# Binding a helix-and-strand surface of shikimate kinase

Target, shikimate kinase from Bacillota: MKTNIVLIGMPGCGKSTFGKRLSKEIDFSFIDMDVYIETYSSQTIAQLWEVGEDHFRNIETAVCKLLTKENYTIVSSGGGIIKREENIRLLKKTSYIFFIDRPLELIMRDIDVSGRPLLKNDKQTLVGLFEQRIEQYRAAADFIIENDTTPATAVQQMHTFIQHLKLVEKESLSE

Starting binder, a 63-residue minibinder: REPTPGEKTLMRLIKAVQDMMSEARYRAYLAKRAGNTEGYERFSREKREAKVLHAFLMELWGQ

Co-folded model of the target and the binder:
């Protein structure tokens, strides 16, 4: 039986923000996968990447296996989780996967209003990542959450799927 | 409880419609960037039509 939810999507799509909010609203545990990787490995994400991408991905896959032991947990995944099909296969043993689909134009607008000067080169990187990954996110997901209007609308979509999946009692969702 | 075979089929149909909505939204964006007004209107209409079907399937599942 699947009792977990894994959030996937581009950097800036809302995985952590919505994951934390949803976990409080339905009384689920919350795991940030980057934090879990750092705890598991006793290294920062940056230190893992200094060794190499394969090293990071091997640890990411090991963490996906450990996460299959969780119950009633929302996981915010790394943006590259879909680069190995094994990660998705492992997570789907106990989790429904929600793809938070924030349109690229809105991610770019979020960057513009942030006022961060380093983001010009990051915008080009984000376009490239989106083109590489959009089909993989769709393929991995059990459901897509549209994040193209308000945060409340996106969270309500997740509540609706959780209720239909029978992961919580209906009375809990009405709070 | 495990979804029934009918519920699994409905979940797959819902996901297929969501894939169409997501792709149509992206193609509308690309058309807008390219100045392709006809493409933008076509893909925007495709998304709206898929959204109607999505809403129907979600209601069916909720019963």
């Amino acid at each position: 039986m699947k009792t977990n939810i894994v959030l996937i999507g581009m950097p800036g799509c809302g995985k952590s923000t919505f994951g934390k909010r949803l976990s409080k609203e339905i009384d689920f545990s919350f795991i940030d996968m980057d934090v879990y990787i750092e705890t598991y490995s006793s290294q920062t994400i940056a230190q893992l990447w200094e060794v190499g991408e394969d090293h990071f991905r091997n640890i990411e896959t090991a963490v996906c296996k450990l996460l299959t032991k969780e119950n009633y947990t929302i996981v915010s995944s790394g943006g590259g989780i879909i680069k190995r099909e094994e990660n998705i296969r492992l997570l789907k043993k106990t989790s429904y996967i929600f793809f938070i689909d924030r349109p690229l134009e809105l991610i770019m607008r979020d960057i513009d209003v942030s006022g961060r000067p380093l983001l010009k080169n990051d915008k080009q990187t984000l376009v490239g990542l989106f083109e590489q990954r959009i089909e993989q996110y769709r393929a991995a997901a059990d459901f897509i959450i549209e994040n193209d209007t308000t945060p409340a609308t996106a969270v309500q979509q997740m509540h609706t799927f959780i209720q239909h999946l029978k992961l919580v009692e209906k009375e809990s969702l009405s709070e | 409880r495990e979804p029934t075979p009918g519920e699994k089929t409905l979940m797959r149909l819902i996901k297929a419609v969501q894939d169409m909505m997501s792709e149509a939204r992206y193609r509308a964006y690309l058309a807008k960037r390219a100045g392709n007004t006809e493409g933008y209107e076509r893909f925007s209409r495709e998304k709206r039509e898929a959204k109607v079907l999505h809403a129907f399937l979600m209601e069916l599942w909720g019963q």

The site combines the target's strand residues F143, I144 and E146 with helices bearing F130, R138, F161, H164 and L165. Acidic D101, E105 and D148 lie toward one side. The binder meets this surface with two helices and an N-terminal loop.

Every structure and effect here comes from comparing computed models, and none is measured. Each mutant is judged against the parent sequence, meaning the best design up to that point. Replacements are always in the binder.

## Helix 1 and the target's central strand

Problem: Would Q18V/S22H/K47S strengthen the binder's grip on the target?

Solution: No, the predicted grip is far weaker, and the model cannot place the mutant reliably. In the parent's helix 1, Q18 rests against target F143 and I144 and hydrogen-bonds to the I144 backbone, while S22 hydrogen-bonds to target D101 and R138. On helix 2, K47 forms salt bridges with target E146 and D148.

Valine has no side-chain hydrogen-bonding group, histidine needs more room than serine, and serine lacks lysine's charge and reach. Any of these could account for the loss.

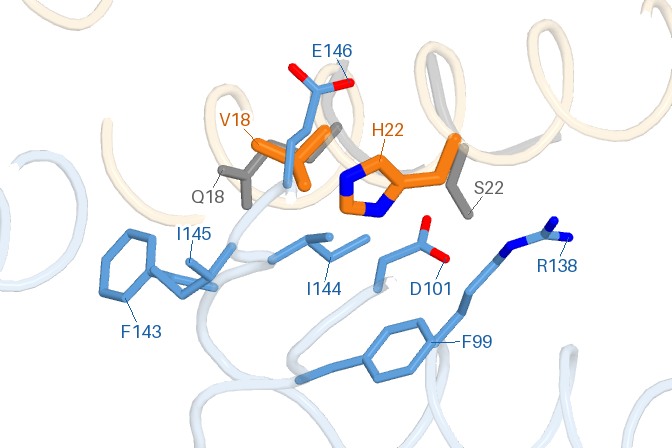
S22H and Q18V laid onto the parent's pose near target D101, R138, F143 and I144, with old side chains gray, new ones orange and target residues blue. Here and below, any dashes link polar atoms that lie close in one sampled model; the description keeps to bonds found in a majority of the models.

Problem: In terms of binding, is D19S an improvement or a regression over the parent sequence?

Solution: A predicted improvement. Aspartate and serine at this helix 1 position both only graze target R138 and I144, so the changes appear elsewhere. Binder K15 gains a hydrogen bond to the target's A139 backbone, and binder Y26 gains one to target E131. Meanwhile K15 loses its packing against target A141, and binder Y29 slips off target L104.

Removing a negative charge may suit this largely acidic site, or it may let the helix settle differently. D19S joins the parent sequence.

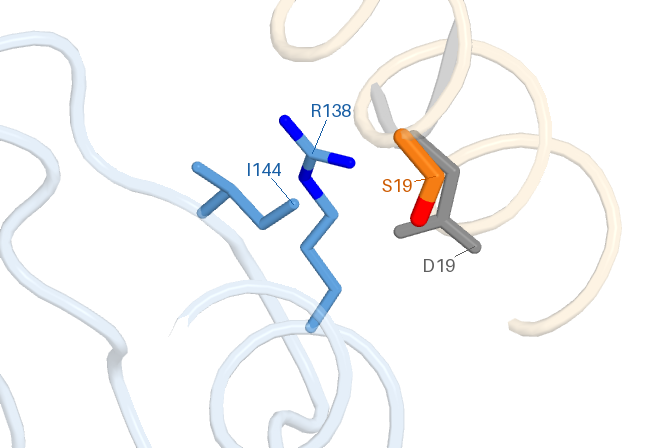
D19S beside target R138 and I144.

Problem: Does binding to the target get worse or better with R25Y?

Solution: Most likely much worse, as the prediction yields no dependable complex. R25 on helix 1 lies against target P103 and forms salt bridges with E105 and D148. Tyrosine could in principle cover a proline, but it offers the acidic residues no positive charge. That loss, or the bulk of a rigid ring, is the probable cause, and R25 stays.

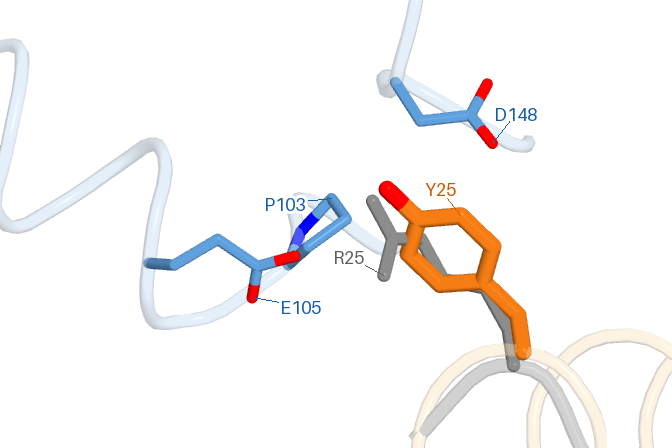
R25Y laid onto the parent's pose near target P103, E105 and D148.

## The aromatic patch and its borders

Problem: Does I14V/W61F give the binder better affinity than the parent sequence has?

Solution: No, the predicted affinity is far poorer, and the binding arrangement becomes uncertain. I14 on helix 1 touches target F143, and W61 on helix 2 spans target F143, F161, H164 and L165. Both replacements stay hydrophobic but are smaller, so together they may leave this patch underfilled. Their separate contributions cannot be read from this mutant.

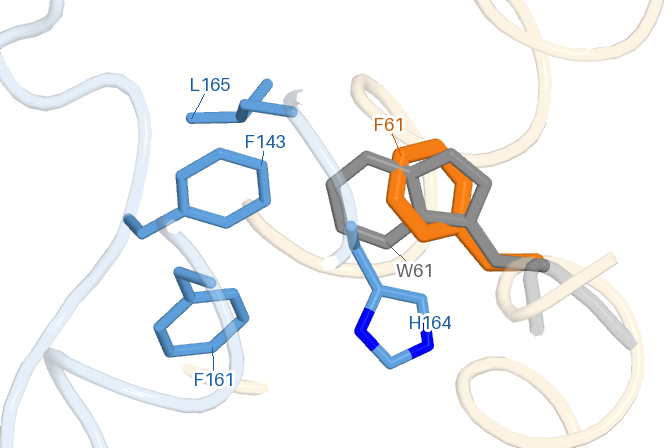
W61F laid onto the parent's pose among target F143, F161, H164 and L165.

Problem: Is I14M worth making?

Solution: Probably not; binding is predicted to fall sharply. Isoleucine sits firmly against target F143, whereas methionine only brushes it. Binder Q18 also loses its contact with F143, and W61 loses target F161, which binder H54 now touches.

Methionine is as nonpolar as isoleucine, but it is longer, unbranched and more flexible. The inference is that isoleucine's shape helps hold the neighboring side chains in place on the patch.

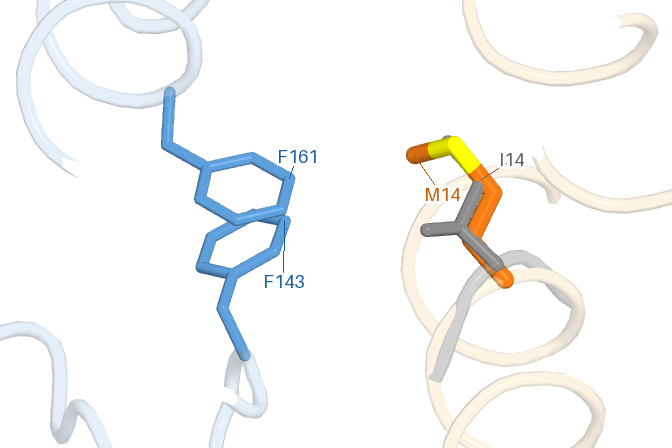
I14M beside target F143 and F161.

Problem: Is binding impaired by Y29E/M58R?

Solution: Yes, severely in the prediction, which finds no trustworthy placement for the binder. Y29 on helix 1 leans on target E105. M58 on helix 2 lies against target F161, and its backbone hydrogen-bonds to H164.

Y29E would put one carboxylate next to another, and M58R would bring a charge onto a hydrophobic surface. Either is plausibly costly, and neither is kept.

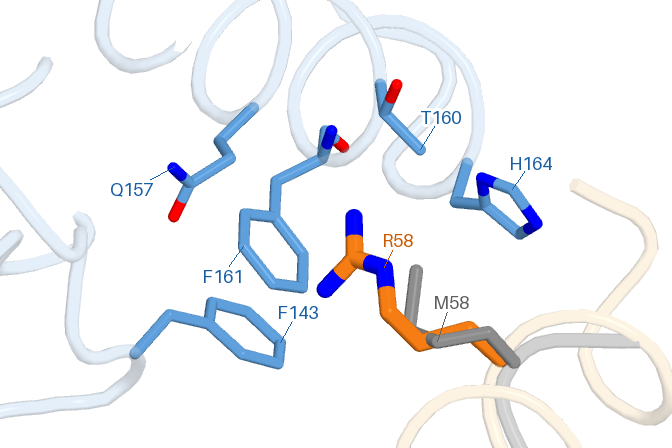
M58R laid onto the parent's pose near target T160, F161 and H164.

Problem: Would P3F/K47R tighten the binder's hold on the target?

Solution: Yes, the modelled hold is stronger. In the N-terminal loop, P3 only skims target Y96, while F3 settles against target L165. On helix 2, R47 keeps the salt bridges that K47 makes with target E146 and D148. Binder M11 gives up its contact with L165, and binder E2 loses a hydrogen bond to the target's M1 backbone.

Phenylalanine may cover the edge of the hydrophobic patch better, and arginine's broad charged group suits neighboring carboxylates. The gain belongs to the pair, and both replacements are carried forward.

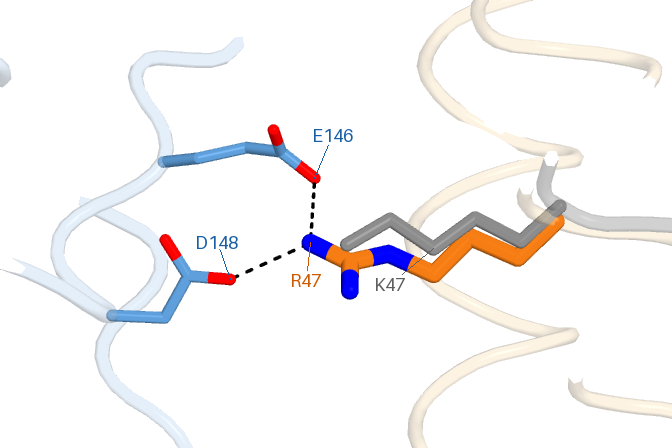
K47R facing target E146 and D148.

## Along both helices

Problem: Is S44T a step forward or back for binding?

Solution: Neither; it is predicted to perform on par with the parent. Position 44 on helix 2 makes no lasting contact with the target as serine or as threonine, so the added methyl group apparently has nothing to engage. The parent keeps S44.

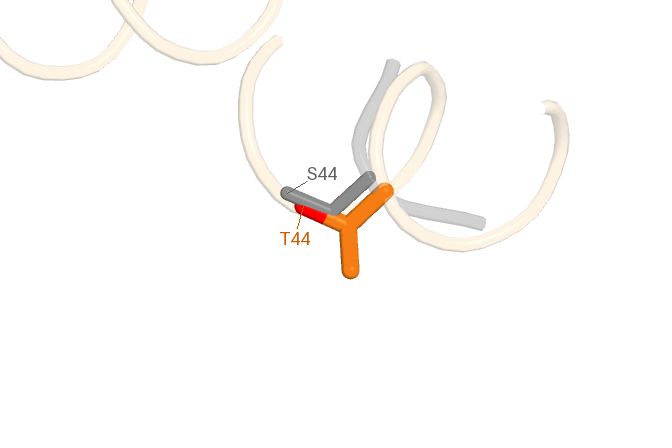
S44T, with no target residue close enough to be drawn.

Problem: Does A24S make binding worse or better?

Solution: Most likely neither, according to the model. This helix 1 position has no persistent target contact before or after the replacement. Its neighbor R25 loses some packing against target D148, at no evident cost. A24 stays.

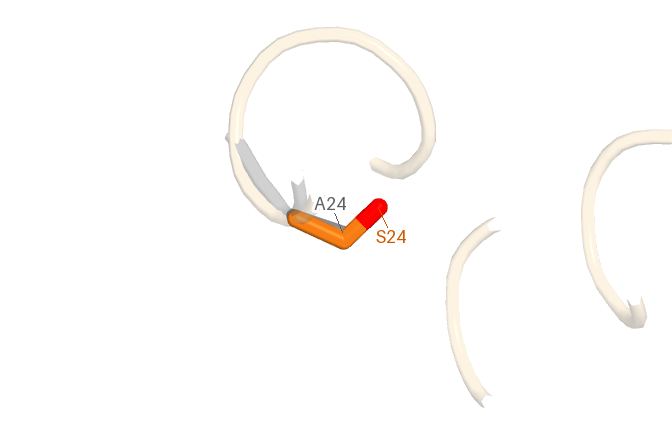
A24S, with no target residue near enough to appear.

Problem: Does W61Y raise affinity above that of the parent sequence?

Solution: No, the computed affinity is much poorer. Tyrosine still meets target F143 and H164 but loses the contacts that tryptophan makes with F161 and L165. Binder Q18 also comes away from F143.

Being aromatic is apparently not enough here. Tryptophan's fused rings seem necessary to span the patch, which would also fit the result for I14V/W61F.

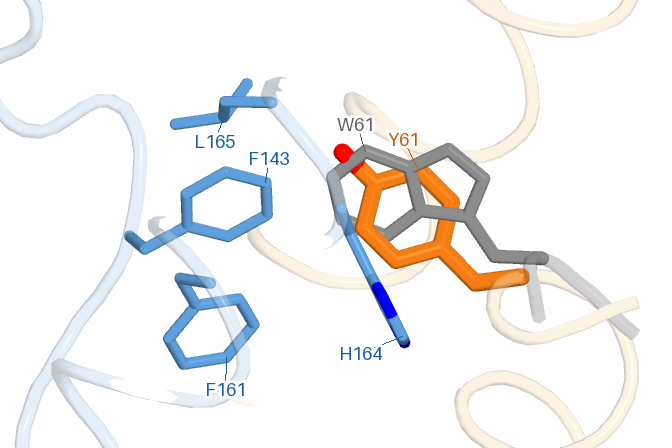
W61Y among target F143, F161, H164 and L165.

Problem: Is I14E/E23Q a worthwhile change?

Solution: Probably not; a large drop in binding is predicted. E14 touches target F161 in place of F143, putting a carboxylate on the aromatic patch. Binder Q18 loses F143, and W61 loses target L165. Farther along helix 1, Q23 hydrogen-bonds to target E135, relieving a like-charge encounter, but gives up the packing and salt bridge that E23 has with target R138.

New contacts form elsewhere, including binder F3 with target Y96, without making up the difference. Given the result for I14M, position 14 is a reasonable suspect, though the lost salt bridge may matter too.

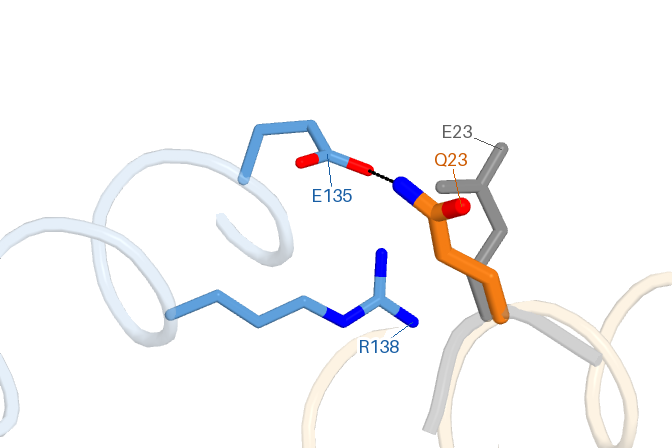
E23Q beside target E135 and R138.

Problem: Does S22Y/W61H impair binding?

Solution: Yes, predicted binding is badly impaired, and no convincing complex emerges. Tyrosine puts a large ring where the small S22 bonds to target D101 and R138. Histidine is smaller and more polar than the tryptophan covering target F143, F161, H164 and L165. One site may be crowded and the other underfilled, but this mutant cannot separate those effects.

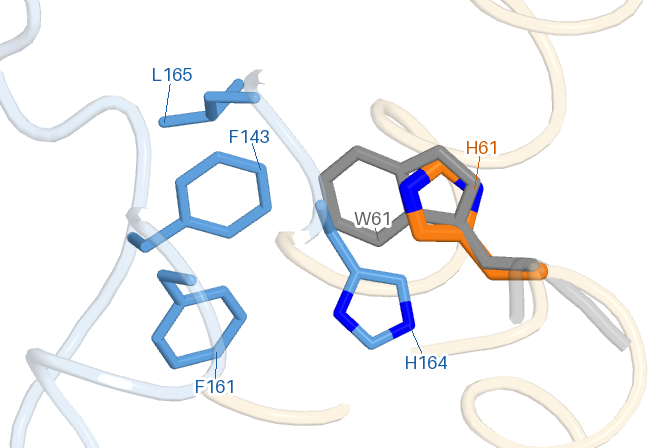
W61H laid onto the parent's pose among target F143, F161, H164 and L165.

## Helix 1 and the N-terminal loop

Problem: Would S22N strengthen the grip on the target?

Solution: No, the predicted grip weakens greatly, and the binder's position is left unresolved. S22 nestles against target R138, bonding to it through both side chain and backbone, and also bonds to D101.

Asparagine can donate and accept hydrogen bonds too, so polarity alone seems insufficient. The likely requirement is a very small side chain with a well-placed hydroxyl, consistent with the mutants carrying histidine or tyrosine here.

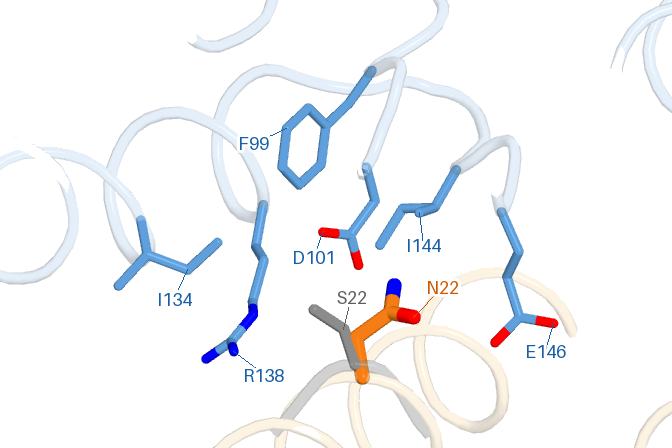
S22N laid onto the parent's pose near target D101, I134 and R138.

Problem: Is M11L an improvement or a regression in binding?

Solution: A large regression in the prediction. Leucine on helix 1 touches target F143 just as methionine does. The only other change is that binder R25 loses packing against target D148, which also happens harmlessly with A24S. The contacts do not explain this result, and M11 stays.

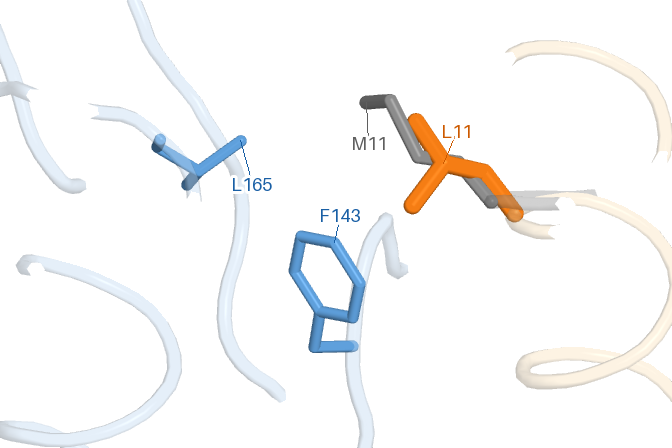
M11L near target F143 and L165.

Problem: Does binding get better or worse with R25E?

Solution: Most likely far worse, with no credible pose predicted. The parent's R25 lies against target P103 and D148 and forms salt bridges with E105 and D148. Glutamate would turn that attraction into repulsion. Since neutral tyrosine also fares badly, the position appears to need a positive charge, beyond simply avoiding a negative one.

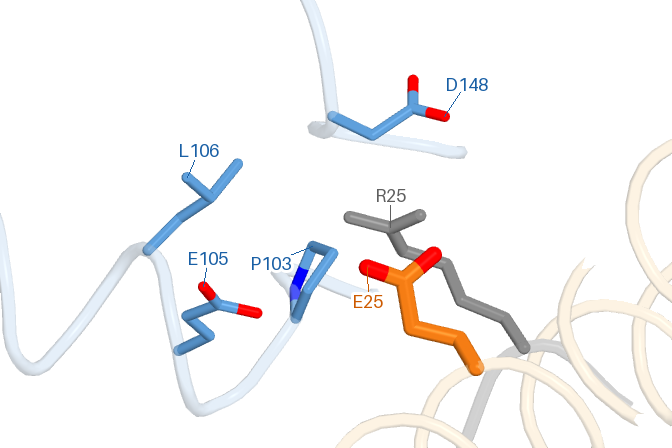
R25E laid onto the parent's pose near target P103, E105 and D148.

Problem: Does K8L/T9L/L30K give better affinity than the parent sequence has?

Solution: Yes, better affinity is predicted. All are helix 1 positions. Residues 8 and 9 make no sustained target contact before or after, and K30 only just reaches target E131, with which L30 has no steady contact.

Lysine may add a weak attraction to that glutamate, and leucine favors a helix more than threonine does. Direct contacts explain little of the gain, and no single replacement can be credited. All three enter the parent sequence.

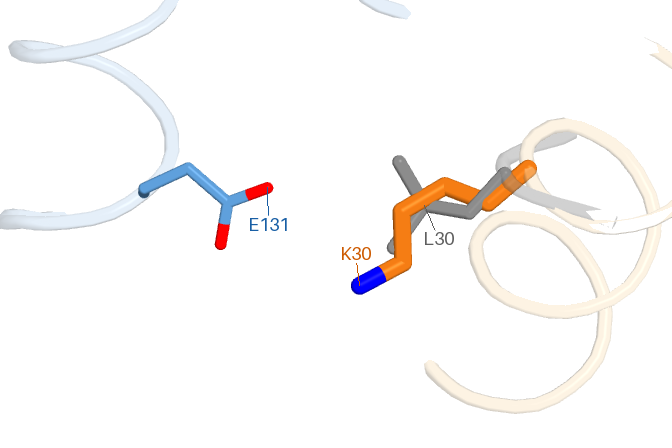
L30K near target E131.

Problem: Is R1E/Y29F/M58S worth trying?

Solution: Probably not; binding is predicted to fall. In the loop, E1 still touches target K166 but lacks R1's hydrogen bond to its backbone. Binder F3 picks up a contact with K166. On helix 1, F29 rests against target E105 as tyrosine does, while S58 on helix 2 no longer reaches target F161.

The lost hydrogen bond and the lost hydrophobic cover are both plausible causes, and the parent is retained.

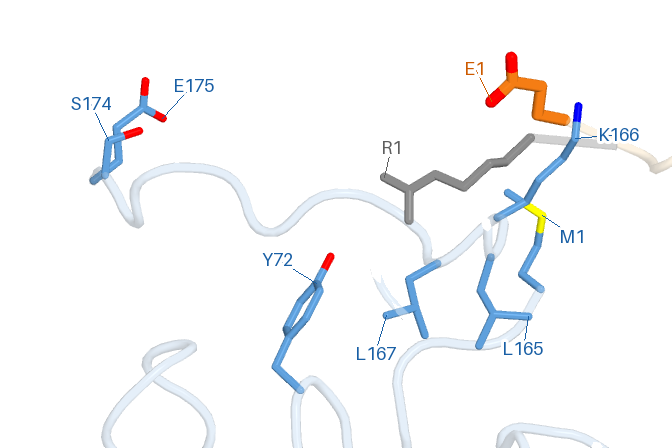
R1E near target L165, K166 and L167.

## The resulting design

The best design carries P3F/K8L/T9L/D19S/L30K/K47R. It is predicted to bind far better than the starting binder, and its interface is modelled with confidence.

Final sequence: REFTPGELLLMRLIKAVQSMMSEARYRAYKAKRAGNTEGYERFSRERREAKVLHAFLMELWGQ

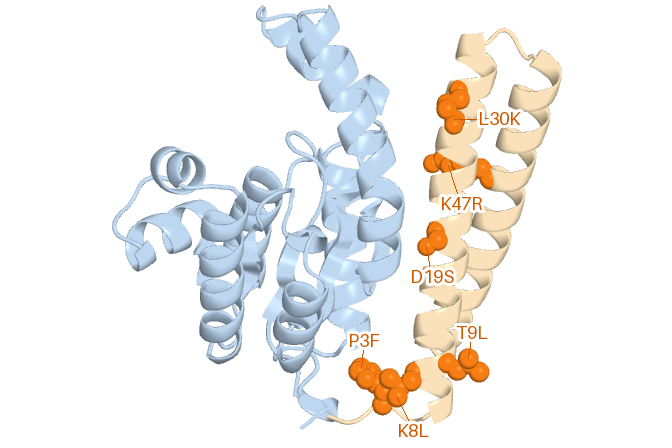
The final complex, with the target pale blue, the binder pale orange and side chains that differ from the start shown as orange spheres.

## What this surface asks of a binder

On the target's F143, F161, H164 and L165 patch, the predictions favor hydrophobic side chains of particular shapes: binder W61, I14 and M11, with M58 and F3 at the margins. Even the conservative W61Y, I14M and M11L are strongly disfavored.

In the middle of the site, they favor a small serine at binder position 22, bonded to target D101 and R138. Around it, binder K15 and Q18 bond to the target's backbone, E23 pairs with R138, and Y26 meets F130 and E131, although no mutant tests those residues individually. Serine is preferred to aspartate at position 19.

On the acidic side, they favor positive charge. In the final model, binder R25 pairs with target D101, E146 and D148, and R47 with E146 and D148. The changes to avoid are enlarging S22, neutralizing or reversing R25, shrinking W61 and, less certainly, placing charges on the aromatic patch.